User: The target is UPF0235 protein EUA63_04490 from Candidatus Saccharibacteria, or possibly one domain of it. The site is mostly strands and loops, and the binder is an antibody Fv.

Target: MKISVHLKPNSRHREEVVVGDDGVLTVYIKAPAIEGRANAAAVKLLAKHFGVAPSKVKLVRGTSSKYKLFDIDRSD

Starting Fv: VH: QVQLVQSGAEVKKPGASVKVSCKASGYTEKYAIFHWVRQAPGQGLEWMGRIFEYSGDTKYAPRLQDRVTMTRDTSTSTVYMELSSLRSEDTAVYYCARNEDPMNLYWGQGTTVTVSS VL: DVVMTQSPLSLPVTLGQPASISCKSSQSVEDYFGDNKLNWFQQRPGQSPRRLIYEASTRASGVPDRFSGSGSGTDFTLKISRVEAEDVGVYYCMQTLQSPLTFGQGTRLEIK

Predicted structure:
């Protein structure tokens, strides 16, 4: 399953995944947007949100944009 | 491409309920939000609420929250909107719309609901 | 609720000429990160709505480049650079910053 998410790094907001009314997941991350630290934190939060192991969550595209594409492997 | 097919037209009496379905196909991602929007004859668009396909989480317009229920069946990729205690002013075309990312929003063909005595 | 006010409500245009539609919100629709949660929709006669613009200025997939959106905060504009016969319909702005999501009243575009 591929999903587009809005990453919000350096957040003072609690770390969470929020479903937007426009269909976009927003992932609030306290970690800074450097060298994939925000992406790695997002993997952990998305894994928790979807109830899968972190190894089942992969960044596919958009490492340099606010909209990131992740692949969530939910196969049993 | 993504297609949304809604159930057929309904004629109801005041005080009854109506349940409109919206079946989605032509996509590989199960993560989306479905909106319900209605349009009375000759009028503009009114947002009724939304349901998240994955979790079933809902949010309703405050004007309608006491009368509207949205549900989904993930096995058939179908969402439902039920409006109870129907009044003549609920006569409208009811649309579903599916939004999985900011770029793409797809609409159903609309379902006419007529409330008359 | 955020009130969305469109003008004009009726817009007769000569084929090939530009058209401009205003949408004003009762409060800012700009989110914390500076993204304007403002959409433009087209509804052709007898059809479902279709999104033209999201985030105030980004064209949706498959929308011709003669459509453009601009503005920020509370003041937004949809422009059609050269109106074609297929552009006849009603145009709506919509904010998605906060629930309930709200539409403008609509602008009816007609060919004169």
């Amino acid at each position: 399953m591929k999903i587009s998410v809005h990453l919000k790094p350096n957040s003072r907001h609690r770390e969470e995944v929020v479903v937007g009314d426009d269909g976009v997941l927003t992932v609030y991350i306290k970690a800074p947007a450097i060298e994939g630290r925000a992406n790695a934190a997002a993997v952990k939060l998305l894994a928790k949100h979807f109830g899968v192991a972190p190894s089942k969550v992969k960044l596919v595209r958009g490492t340099s944009s606010k909209y990131k594409l992740f692949d969530i492997d939910r196969s049993d | 491409q993504v297609q949304l097919v809604q159930s057929g037209a309904e004629v109801k009496k005041p005080g009854a309920s109506v349940k409109v379905s919206c079946k989605a196909s032509g996509y590989t991602e199960k993560y989306a939000i479905f909106h319900w929007v209605r349009q009375a004859p000759g009028q503009g668009l009114e947002w009724m609420g939304r349901i998240f396909e994955y979790s079933g989480d809902t949010k309703y317009a405050p004007r309608l929250q006491d009368r509207v229920t949205m549900t989904r069946d993930t096995s058939t990729s179908t969402v439902y909107m039920e409006l109870s205690s129907l009044r003549s002013e609920d006569t409208a075309v009811y649309y579903c719309a599916r939004n999985e990312d900011p770029m793409n929003l797809y609409w159903g063909q609309g379902t006419t609901v007529t409330v008359s005595s | 609720d955020v009130v969305m006010t469109q003008s004009p409500l009726s817009l007769p245009v000569t084929l090939g000429q530009p058209a401009s539609i205003s949408c004003k919100s009762s409060q800012s629709v700009e989110d914390y990160f500076g993204d304007n949660k403002l959409n433009w929709f087209q509804q052709r006669p007898g059809q479902s709505p279709r999104r033209l613009i999201y985030e105030a200025s980004t064209r949706a997939s498959g929308v011709p480049d003669r459509f453009s959106g601009s503005g920020s905060g509370t003041d937004f504009t949809l422009k059609i650079s050269r109106v074609e016969a297929e552009d006849v319909g009603v145009y709506y702005c919509m904010q998605t910053l906060q629930s309930p999501l709200t539409f403008g009243q609509g602008t009816r575009l007609e060919i004169k």

How should I read the comparisons?

Model: All structures and outcomes are computed rather than measured, so real binding may differ. Each mutant is built on and compared with the reference, the best design so far. Numbering is sequential along each chain. Binder residues are marked VH or VL, and unmarked residues are the target's.

User: What do VH E29->Q and VH Y31->L do?

Model: They are predicted to diminish binding. In the reference, VH E29 lies against K2, while VH Y31, also in CDR-H1, meets the hydrophobic M1, I3, L25 and F50. The mutant cannot be placed reliably, so the cause is unclear.

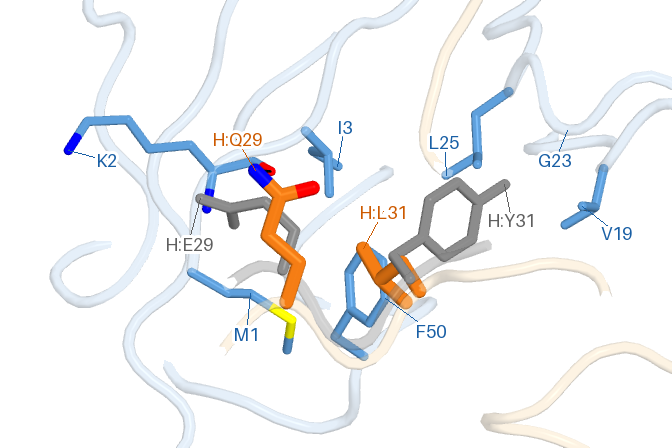
VH Y31->L and VH E29->Q near M1, K2 and I3, with old side chains gray, new ones orange and target residues blue. Here and below, any dashes link polar atoms that lie close in one sampled model; the description keeps to bonds found in a majority of the models.

User: And VH I33->H, VH P102->F and VL F33->D?

Model: Predicted binding is unchanged. Histidine keeps the G23 contact and hydrogen-bonds to the G20 backbone, phenylalanine extends CDR-H3 packing to S4 and V5, and aspartate adds a salt bridge to K8. Losses elsewhere, including the bridge from VL K37 to D22, may offset these gains.

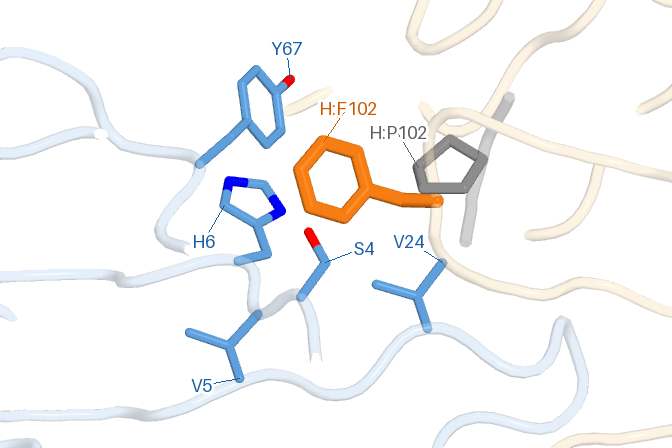
VH P102->F near S4, V5, V24 and Y67.

User: What about VH Y31->N with VH R50->T?

Model: The pair is predicted to destabilize the complex. It removes both the ring on the hydrophobic patch and the CDR-H2 charge paired with D21. Either could matter, but there is no dependable pose to consult.

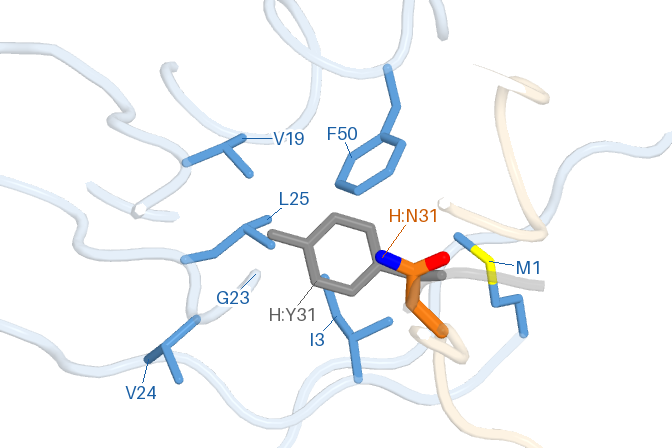
VH Y31->N near M1, I3, L25 and F50.

User: Take VH Y31->S, VL L97->Y and VL Q98->E.

Model: Predicted binding stays about level. Serine keeps only M1 of tyrosine's packing partners, but a backbone hydrogen bond with K2 may compensate. Neither CDR-L3 position touches the target consistently, before or after.

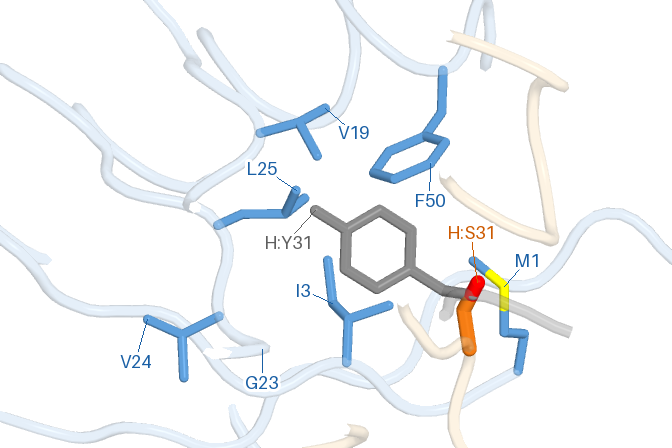
VH Y31->S near M1, I3 and L25.

User: How do VL K37->S and VL L101->I fare?

Model: Predicted binding is sharply reduced. Serine cannot replace lysine's salt bridge with D22, whereas VL L101 only grazes D21. The lost charge is a plausible cause, though the changes come together and the mutant's placement is uncertain.

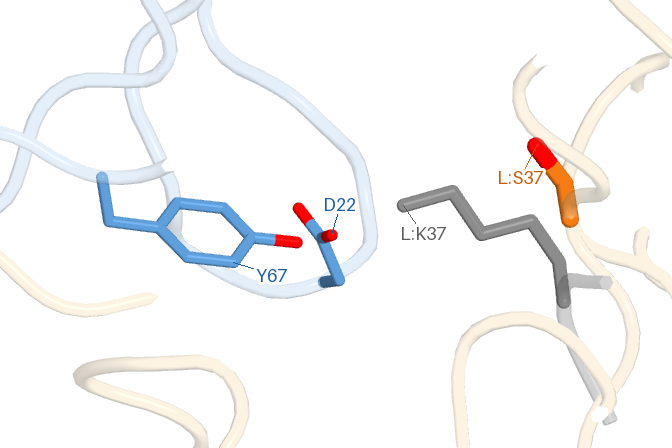
VL K37->S near D22 and Y67.

User: And VH D101->Q with VL F33->D?

Model: Predicted binding is essentially unchanged, so the starting Fv remains the reference. VH D101 only brushes S4, while glutamine hydrogen-bonds to it. VL D33 adds charge pairing to phenylalanine's contact with K8. These contacts do not explain the lack of benefit.

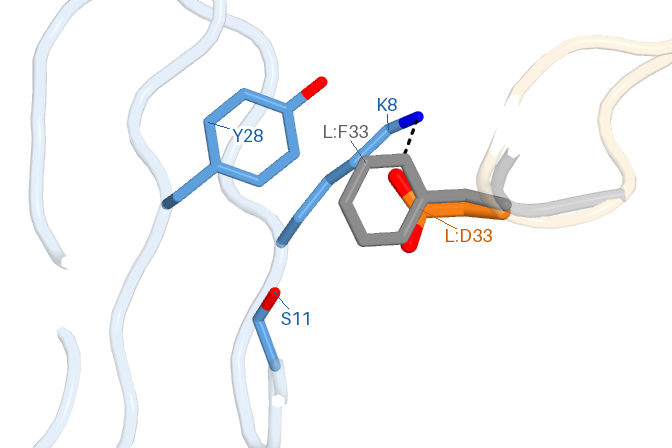
VL F33->D near K8 and S11, with the old binder overlaid on the new pose.

User: What about VH K30->D, VH D101->F and VL F33->D?

Model: They are predicted to boost binding greatly, and all three enter the reference. The pose shifts. Where lysine skims M1, VH D30 rests against it and hydrogen-bonds to the K2 backbone. VH F101 replaces a marginal S4 contact with packing against R61, Y67, K68 and L69, whose ring and long carbon chains suit an aromatic partner. VL D33 pairs with K8 and bonds to S11. Since it also appears in two neutral mutants, the VH changes or the combination probably matter.

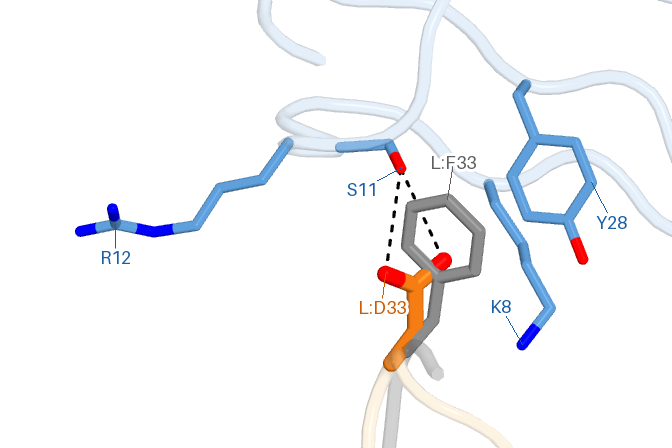
VL F33->D near K8, S11 and R12, with the old binder overlaid on the new pose.

User: What follows from VH D30->Y and VH F52->I?

Model: Predicted binding is improved, and both changes carry forward. Tyrosine gives up M1 but retains one backbone bond with K2. In CDR-H2, phenylalanine has no consistent contact in the reference, while isoleucine settles against G23, where the absent side chain may allow a close fit. VL K37 also regains its bridge to D22.

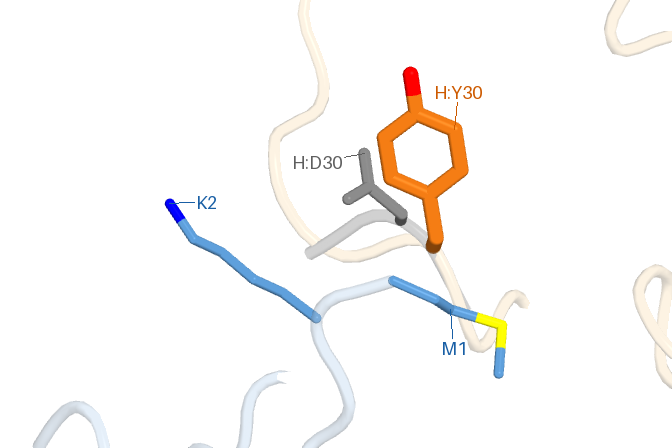
VH D30->Y near M1 and K2.

User: And VH Y31->D with VH M103->G?

Model: They leave predicted binding about the same. Aspartate trades I3, L25 and G23 for M1 while keeping the backbone bond with K2, which needs no ring. Glycine loses methionine's contact with Y67, but VH P102 now touches that residue, perhaps compensating.

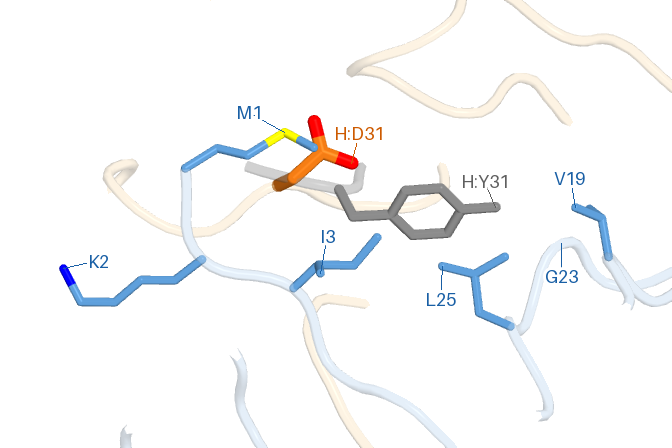
VH Y31->D near M1, K2, I3 and L25.

User: Consider VH Y30->M, VH Y54->M and VH M103->V.

Model: No real shift in binding is predicted. VH M30 lies against K2 and L69, and its backbone bond with K2 passes to VH E29. VH M54 loses a hydrogen bond to R74 but still covers M1, F50 and R74, suggesting that nonpolar bulk suffices. Valine loses the Y67 contact.

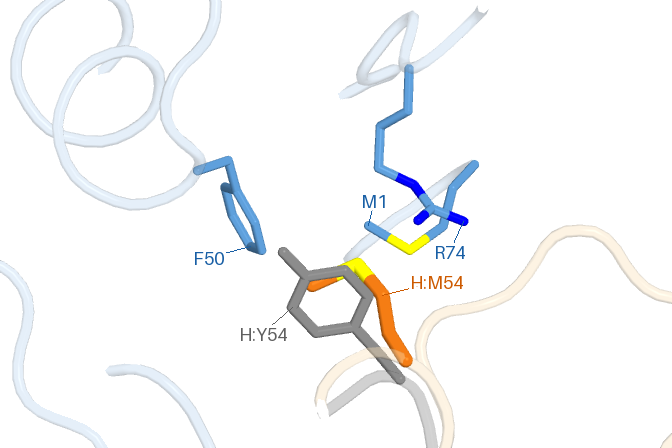
VH Y54->M near M1, F50 and R74.

User: What do VL D33->L and VL D35->L do?

Model: These changes are predicted to diminish binding. The leucines still touch K8, Y28 and H6, but lose the salt bridges to K8 and K66 and the hydrogen bonds to S11 and H6. The bridge from VL D31 to K8 also disappears. This basic patch appears to prefer an acidic CDR-L1.

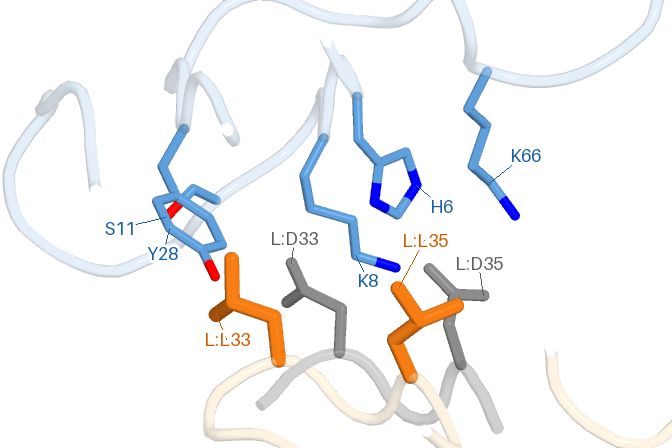
VL D33->L and VL D35->L near H6, K8 and K66.

User: How about VH E29->F, VL D33->Y and VL L97->Y?

Model: Predicted binding holds steady. Phenylalanine exchanges glutamate's I3 and S4 contacts for a backbone bond with K2. VL Y33 loses the salt bridge and S11 bond, but stays against K8 and bonds to the P9 backbone, so charge seems negotiable here. VL Y97 drops a faint D21 contact.

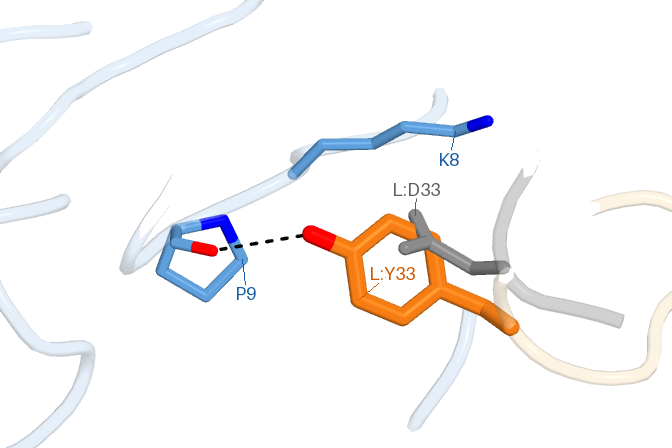
VL D33->Y near K8 and P9, with the old binder overlaid on the new pose.

User: And VH Y30->D, VL T96->R and VL L97->V?

Model: This mutant is predicted to stabilize the complex and becomes the reference. VH D30 recovers M1 and a second bond to the K2 backbone. Where threonine simply touches D22, VL R96 adds a salt bridge and bonds to Y67, while VL K37 leaves D22 for H6. VL V97 has no lasting contact. Arginine's reach and charge may help, though no change is isolated.

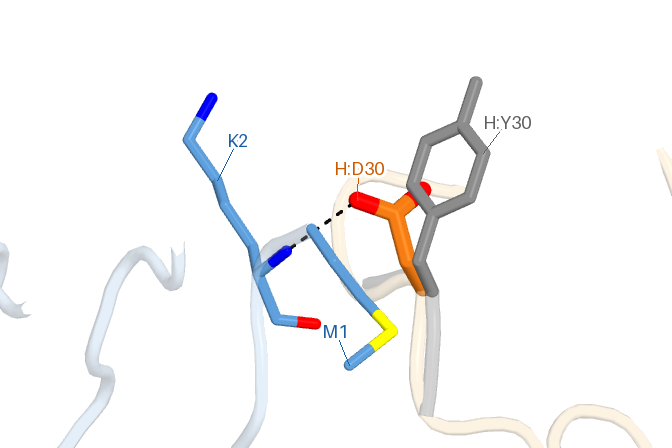
VH Y30->D near M1 and K2.

User: What about VH E29->A, VH D30->I and VL E55->R?

Model: Together they are predicted to destabilize the complex severely. Alanine loses the S4 hydrogen bonds, though it gains a backbone bond with K2, and isoleucine scarcely reaches M1 and K2. In CDR-L2, arginine still touches Y67 but loses glutamate's bond to it and the bridge to K66. A positive charge near that lysine is probably unfavorable.

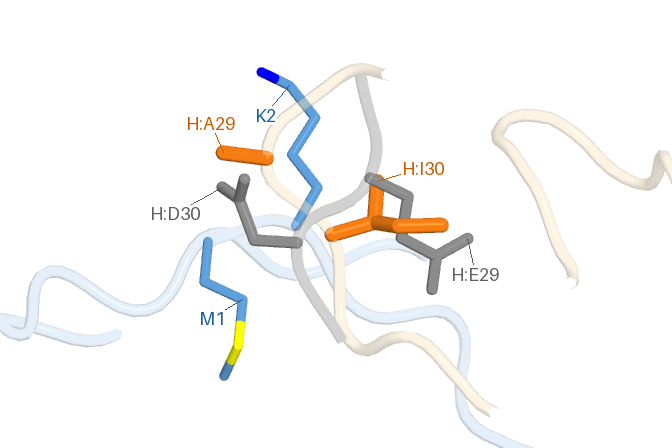
VH E29->A and VH D30->I near M1 and K2, with the old binder overlaid on the new pose.

User: And VH R50->L, VH Y54->D and VH M103->I?

Model: Predicted binding is reduced. Leucine touches D22 but cannot supply arginine's hydrogen bonds to the G20 and D21 backbones. Aspartate pairs with R74 while abandoning M1 and F50, and isoleucine loses Y67. The new salt bridge apparently cannot cover these losses.

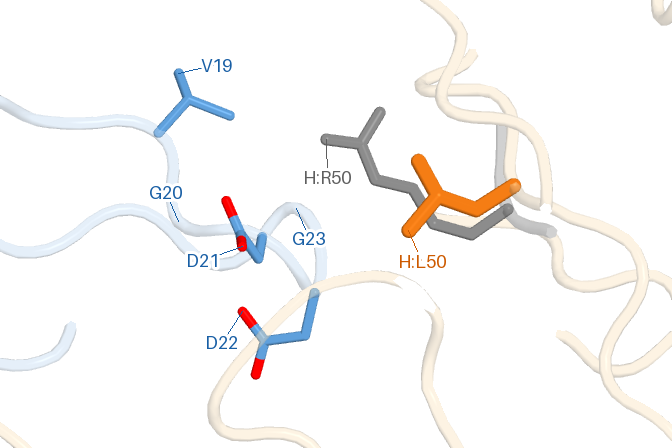
VH R50->L near G20, D21 and D22.

User: Which design ranks best overall?

Model: The one carrying VH K30->D, VH F52->I, VH D101->F, VL F33->D, VL T96->R and VL L97->V. Its interface is confidently modelled, and predicted binding is greatly improved over the start.

Sequence: VH: QVQLVQSGAEVKKPGASVKVSCKASGYTEDYAIFHWVRQAPGQGLEWMGRIIEYSGDTKYAPRLQDRVTMTRDTSTSTVYMELSSLRSEDTAVYYCARNEFPMNLYWGQGTTVTVSS VL: DVVMTQSPLSLPVTLGQPASISCKSSQSVEDYDGDNKLNWFQQRPGQSPRRLIYEASTRASGVPDRFSGSGSGTDFTLKISRVEAEDVGVYYCMQRVQSPLTFGQGTRLEIK

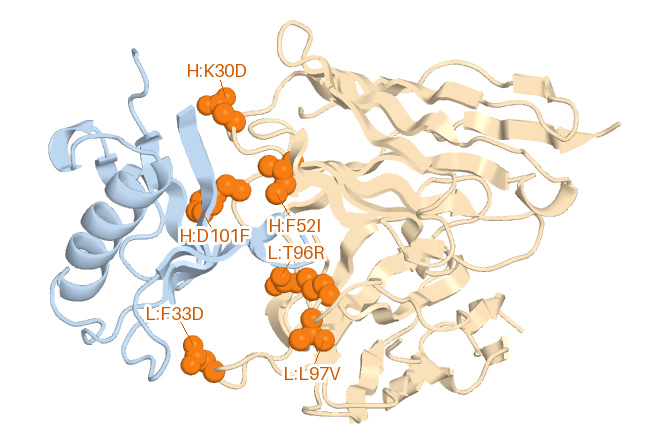
The final complex, with the target pale blue, the binder pale orange and side chains differing from the start as orange spheres.

User: What does this target want from a binder?

Model: Judging from grouped changes, the predictions favor acidic residues at VL 31, 33, 35 and 55 facing K8 and K66, and arginines at VH 50 and VL 96 facing the D21 and D22 loop. They favor phenylalanine at VH 101 against Y67 and L69, isoleucine at VH 52 against G23, and tyrosine or methionine at VH 54 over M1 and F50. VH 29 to 31 accept several side chains, with backbone bonding to K2 a recurring feature.

The predictions argue against making both VL 33 and VL 35 nonpolar, reversing the charge of VL E55, or replacing VL K37 or VH R50 with shorter, neutral residues.